Designing a minibinder against a DUF192 domain-containing protein

A tryptophan stands in a loop of the target, a DUF192 domain-containing protein from Candidatus Colwellbacteria, with phenylalanines and methionines for company. Beside them lies a helical stretch bearing leucine, proline, arginine and alanine. A 67-residue minibinder faces this site with its second and fourth helices. Every structure and binding effect described here is predicted by computation, not measured in a laboratory.

Target sequence: MKEIELYLKNRRLTVELADTLPRKAKGLMFRKKLESGKGMLFVFKKNQSIPIWMFGMRIPIDIIWINSAKEVVHIERDVEPCTSMHCPIMKSQTPSQYVLEVNAGLSNELGLTINELVSFNLI

Starting binder: NIEEEIEALMGNGEDALSVVFDLLEYDLEKFAEVLQRLERRAENNEMARFFYRFFKSLYDENIEELQ

Modelled complex:
């Protein structure tokens, strides 16, 4: 799995890249834990409406939508796994090109807010 | 035995489901076989119907992206 470094405010994270359709579809499903400082960055080709759900998840997470200028546009905090076949869909009202998933609570710990710049480089 | 694979999806699901996602990335022919078997069970099994519809949409979208 390809990984890159990403800075969320002053916190350095090592995130897995979900940049293909199969990897984006699977995401973090079935993971029983996400190590401290780890996460997943979903990469799309353009700014768009990105639907996210919690089907197949085993841990709670924070979900962070990021636009093409690498600014945070929407945050869902402490999102619980979905244990049924009828899972809610979450999305940002503002277009985004990336979604960052991290352990639940990290966005609150960092005081993360809308319009914050996220630093990373895709090679 | 395909029934063992389908029952794993219908029962606990996690290991079998993870394998099916990996097939979409690494072995599209086997993924299509799983789809075909899910389709045959979908009329009489709500879980098979759910997985068929979900994975069929991924299969179709993935084929478009490969072209």
């Amino acid at each position: 799995m390809k990984e890159i470094e990403l800075y969320l405010k002053n916190r350095r994270l090592t995130v897995e890249l979900a940049d293909t359709l199969p990897r984006k579809a699977k995401g973090l499903m079935f993971r029983k834990k996400l190590e401290s400082g780890k996460g997943m960055l979903f990469v799309f080709k353009k700014n768009q409406s990105i639907p996210i759900w919690m089907f197949g998840m085993r841990i709670p997470i924070d979900i962070i939508w990021i636009n093409s200028a690498k600014e945070v546009v929407h945050i869902e905090r402490d999102v619980e796994p979905c244990t049924s076949m009828h899972c809610p869909i979450m999305k940002s009202q503002t277009p985004s090109q990336y979604v960052l998933e991290v352990n639940a609570g990290l966005s609150n710990e960092l005081g993360l807010t809308i319009n914050e710049l996220v630093s990373f480089n895709l090679i | 035995n395909i029934e063992e694979e389908i029952e794993a999806l219908m029962g606990n699901g996690e290991d079998a489901l993870s394998v099916v996602f990996d097939l979409l990335e690494y072995d599209l022919e086997k993924f299509a076989e799983v789809l075909q078997r899910l389709e045959r069970r979908a009329e009489n099994n709500e879980m098979a119907r759910f997985f068929y519809r979900f994975f069929k949409s991924l299969y179709d979208e993935n084929i478009e992206e490969l072209q």

Each step mutates the binder and compares the result with the reference, the best design up to that point.

1. Were the binder to carry Y26Q, how would it fare against the reference? Prediction: likely on par. Binder Y26, in helix 2, only grazes target R23, and glutamine makes no lasting contact. Elsewhere, binder N62 gains contact with target P22, while binder E14 stops packing against target R58. The ring seems to contribute little, and the reference is unchanged.

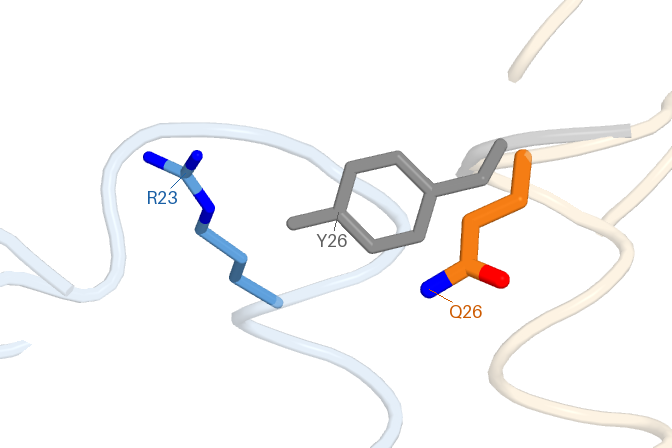
Y26Q beside target R23, with the old side chain in gray, the new one in orange and the target in blue. Here and below, any dashes link polar atoms that lie close in one sampled model; the description keeps to bonds found in a majority of the models.

2. Might the F54W variant be expected to bind more poorly? Prediction: no, it should bind better. Binder F54, in helix 4, rests against target W53. Tryptophan keeps that contact and also reaches target M29 and F55, although binder E14 loses its packing against target R58. The larger ring probably covers more of this hydrophobic patch. F54W is carried forward.

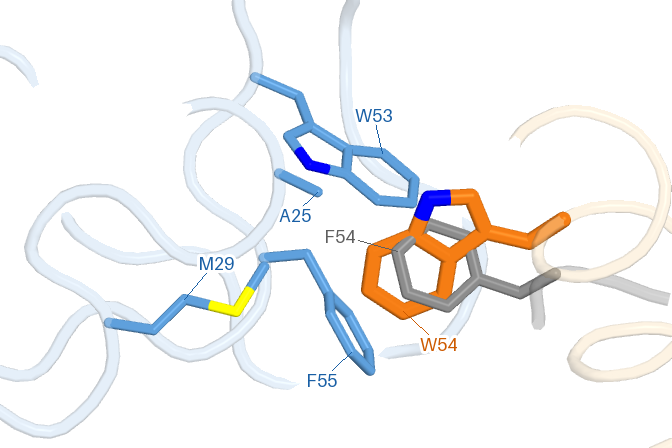
F54W with target A25, M29, W53 and F55.

3. Does the L24I variant gain or lose affinity? Prediction: it loses affinity. Both side chains lie against target P22 from helix 2, so the contacts do not explain the loss. Isoleucine branches closer to the backbone, which may suit the helix or the fit against proline less well. L24 stays.

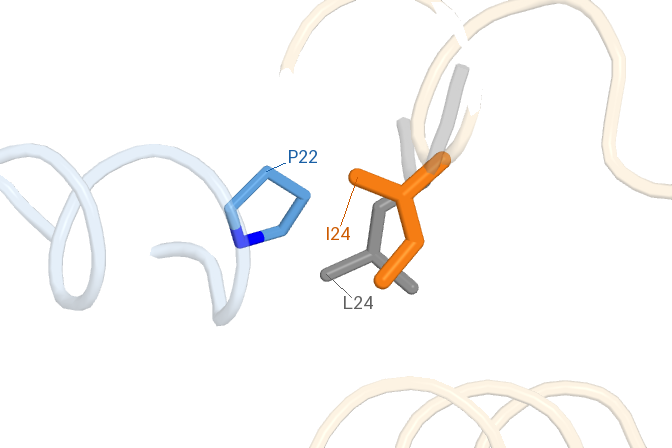
L24I next to target P22.

4. How would a binder carrying E14L+L24W+E25I compare with the reference? Prediction: likely much worse. In helix 2 of the reference, E14 touches target F30 and forms a salt bridge with target R58, L24 and E25 meet target P22, and E25 pairs with target R23. The variant cannot be placed reliably on the target. Losing the charge pairs or adding bulk could be responsible, but no single mutation can be blamed. All three are dropped.

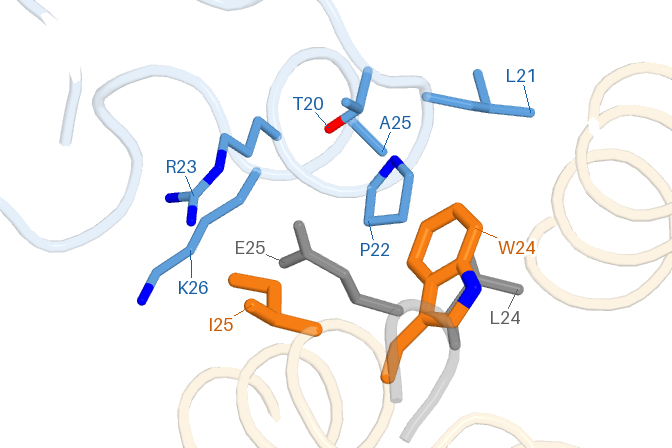
L24W and E25I with target T20, L21, P22, R23, A25 and K26.

5. Should we expect weaker binding from G13P+L35V? Prediction: no, binding should improve. Near the start of helix 2, proline brushes target F30, where glycine had no lasting contact. Position 35, in helix 3, stays clear of the target either way, and binder N62 loses its packing against target L21. Proline often suits a helix's first turn and may steady it, though the two mutations cannot be separated. Both join the reference.

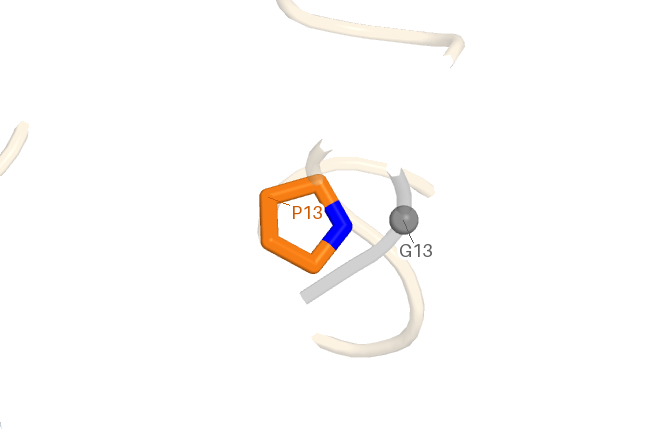
G13P, with no target residue close enough to be drawn.

6. Does F21E raise or lower affinity for the target? Prediction: it lowers affinity sharply. Binder F21, in helix 2, nestles against target A25, K26 and M29. With glutamate, no dependable binding arrangement emerges. Although the lysine might seem to invite an acid, this spot probably needs a ring against its hydrocarbon stem and its nonpolar neighbours. F21 is kept.

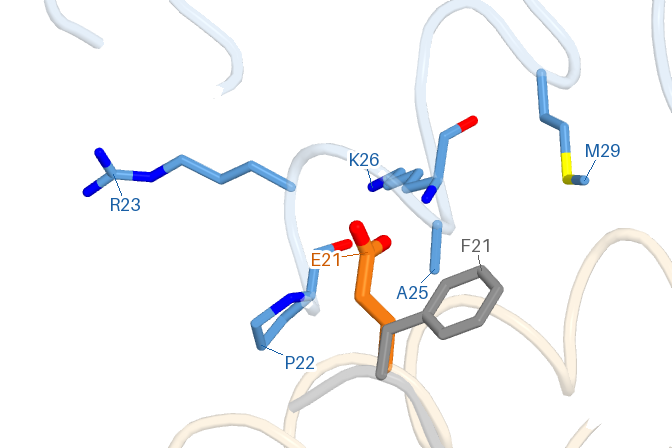
F21E laid onto the earlier design's pose, with target P22, R23, A25, K26 and M29.

7. Were the binder to carry E25L, how would it fare? Prediction: likely far worse than the reference. Glutamate and leucine both rest on target P22 from helix 2, leaving the loss unexplained by contacts. E25 pairs with target R23 in earlier designs, though not in this reference, so its negative charge may still matter near that arginine. E25 remains.

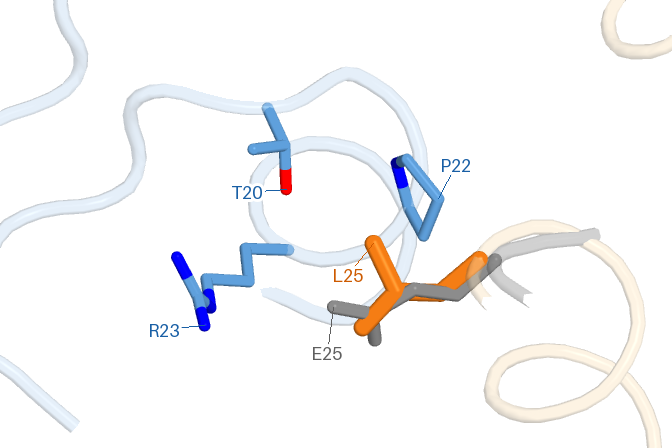
E25L with target T20, P22 and R23.

8. Might E61R be expected to weaken binding? Prediction: no, binding should be similar. In helix 4, glutamate and arginine each lean on target L21. The contact probably uses the hydrocarbon stem they share, making the charge at the tip less important. The reference keeps E61.

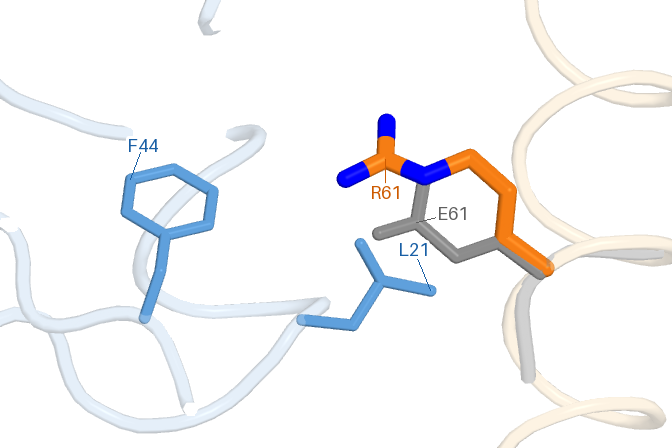
E61R with target L21 and F44.

9. Is affinity gained or lost with E25R+M47E? Prediction: a great deal is lost. In the reference, E25 in helix 2 meets target P22, and M47 in helix 4 meets target M85. The variant has no trustworthy placement. Arginine could repel target R23, and glutamate could sit badly against methionine, but their effects are confounded. Neither is kept.

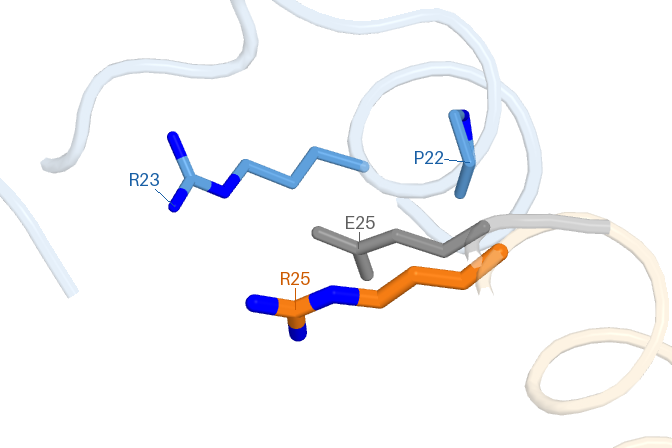
E25R near target P22 and R23.

10. How would a binder with F51E stand against the reference? Prediction: likely much worse. Binder F51, in helix 4, lies ring against ring with target F55. With glutamate, the position of the binder becomes uncertain. A charge probably cannot replace that aromatic surface and would be costly to bury. The mutation is discarded.

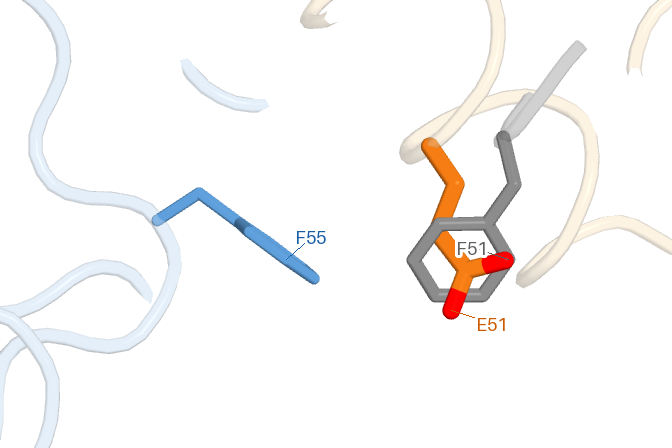
F51E beside target F55.

11. Would the L58K variant be expected to bind more poorly? Prediction: yes, far more poorly. From helix 4, leucine sits against target L21 and A25, and lysine reaches the same residues. The likely cost is therefore chemical: a charged group is brought to a nonpolar surface, with no partner to offset it. L58 stays.

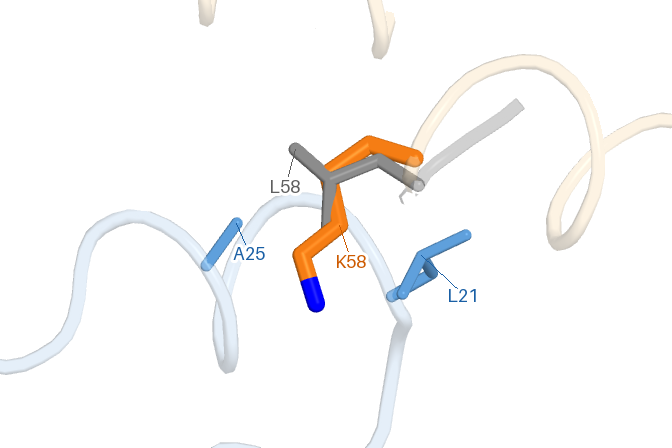
L58K with target L21 and A25.

12. Does the W54I variant gain affinity or lose it? Prediction: it loses heavily. Binder W54, in helix 4, spans target M29, W53 and F55, whereas isoleucine reaches only W53. A hydrogen bond gained between binder S18 and target K26 does not compensate. Together with step 2, this suggests that the patch rewards a broad ring, and that hydrophobicity alone is not enough. W54 is retained.

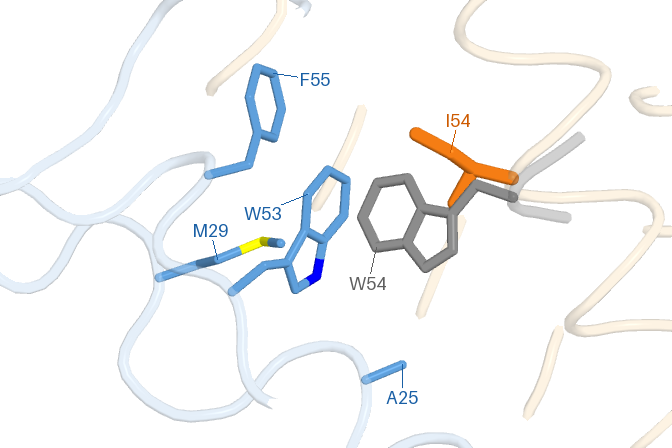
W54I with target A25, M29, W53 and F55.

13. Were the binder to carry L17E+E65I, how would it compare? Prediction: likely far worse than the reference. L17, in helix 2, presses on target F30, while E65, in helix 4, only skims target L21 and K45. The variant yields no convincing complex. A charge against F30 is the more plausible cause, but neither mutation is tested alone. Both are dropped.

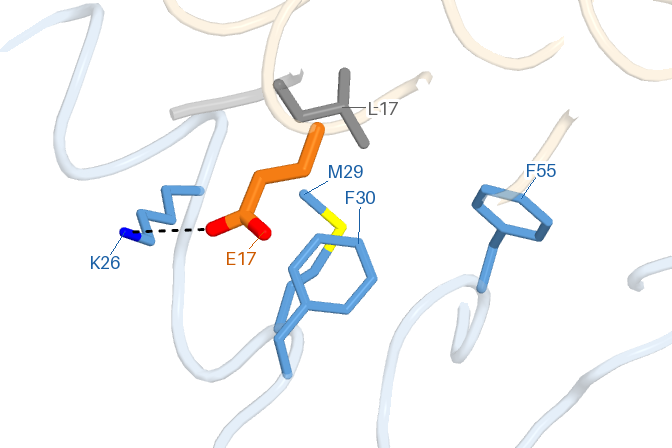
L17E with target K26, M29, F30 and F55.

14. Might E14D+S18Q+E65S be expected to bind less well? Prediction: yes, poorer binding is expected. In helix 2, aspartate preserves the contact with target F30 and the salt bridge with target R58, while glutamine grazes target K26, as serine does, and also F30. In helix 4, S65 gives up glutamate's faint contacts with target L21 and K45. Binder F21 gains target F30, but binder L58 loses target L21. That last change may matter, though no one mutation can be singled out. The reference stands.

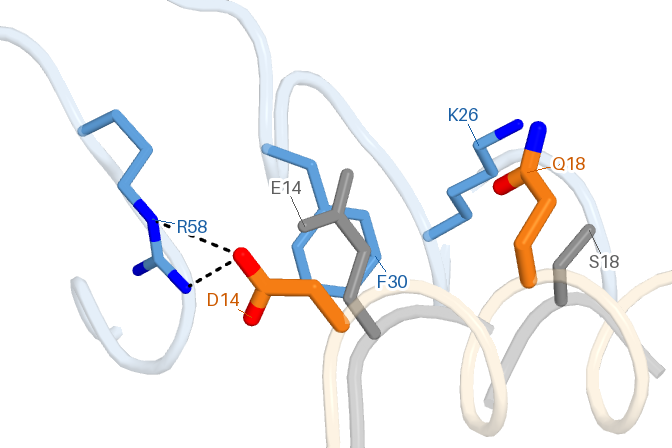
E14D and S18Q with target K26, F30 and R58.

15. Is affinity gained or lost with N62K? Prediction: it is gained. Position 62, in helix 4, has only a glancing contact with target L21 before and after, so direct contact explains little. Binder L24, however, now packs against target L21. Lysine favors helices more than asparagine does, and may help the binder settle against this edge. N62K is carried forward.

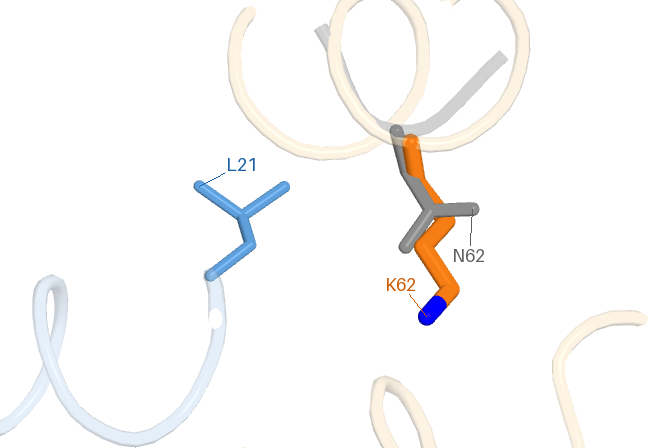
N62K near target L21.

16. How would a binder carrying E5V+M47T+F51Y fare against the reference? Prediction: likely better. Position 5, in helix 1, has no lasting target contact with either residue. In helix 4, T47 keeps methionine's contact with target M85, and Y51 keeps phenylalanine's contact with target F55. Unlike the glutamates tried at these two positions, both are uncharged, and tyrosine preserves the ring. The contacts do not reveal the source of the gain, and all three enter the reference together.

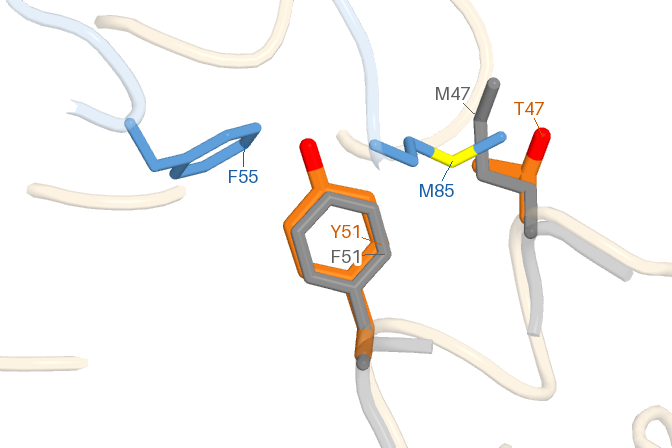
M47T and F51Y with target F55 and M85.

17. Might the G11R variant be expected to bind more poorly? Prediction: no, binding should be similar. Neither glycine nor arginine at this helix 1 position holds a contact with the target, which probably explains the indifference. G11 stays.

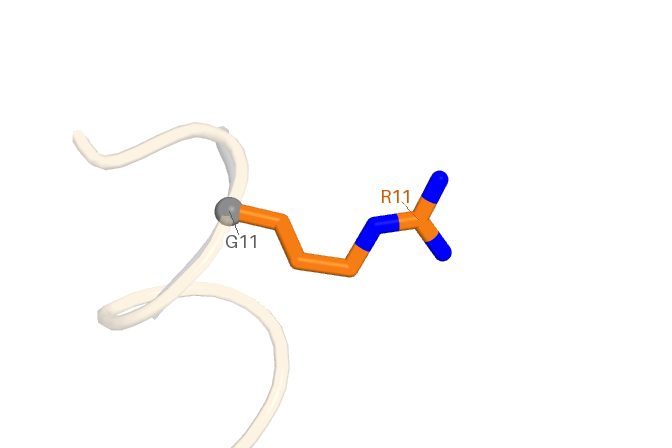
G11R, with no target residue near enough to be drawn.

The best design overall comes from step 16 and carries E5V+G13P+L35V+M47T+F51Y+F54W+N62K. It is predicted to bind far better than the starting binder, and its interface is modelled with confidence.

Final binder: NIEEVIEALMGNPEDALSVVFDLLEYDLEKFAEVVQRLERRAENNETARFYYRWFKSLYDEKIEELQ

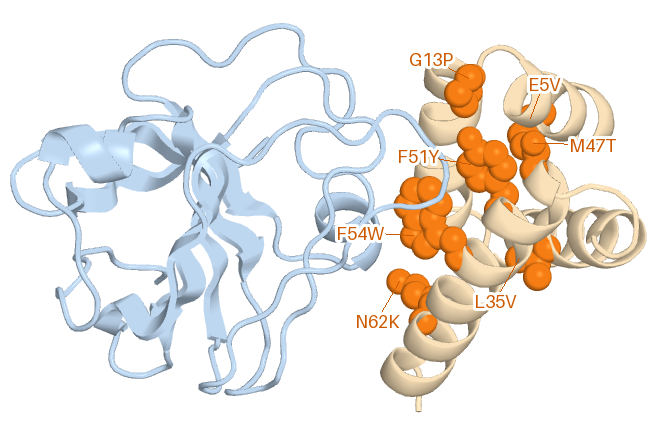
The whole final complex, with the target in pale blue, the binder in pale orange and side chains that differ from the start as orange spheres.

The predictions favor a hydrophobic, largely aromatic face built from helices 2 and 4. Tryptophan is the best residue tried at binder position 54, covering target M29, W53 and F55. Position 51 favors a ring against target F55, position 21 phenylalanine against target A25 and K26, and positions 24 and 58 leucine against the target's L21, P22 and A25 stretch. Binder L17 covers target F30, and binder E46, T47 and F50 meet target M85, with F50 also reaching W53 and F55, though these positions are not tested individually.

At the rim, the predictions favor glutamate at binder position 25, near target P22 and R23, and lysine over asparagine at 62. Binder E14 retains its salt bridge with target R58, and position 61 accepts either charge. P13 and the other jointly introduced residues are supported only in their combinations. The changes to avoid are charges at nonpolar contacts such as 21, 51 and 58, a smaller side chain at 54, isoleucine at 24 and loss of the acid at 25.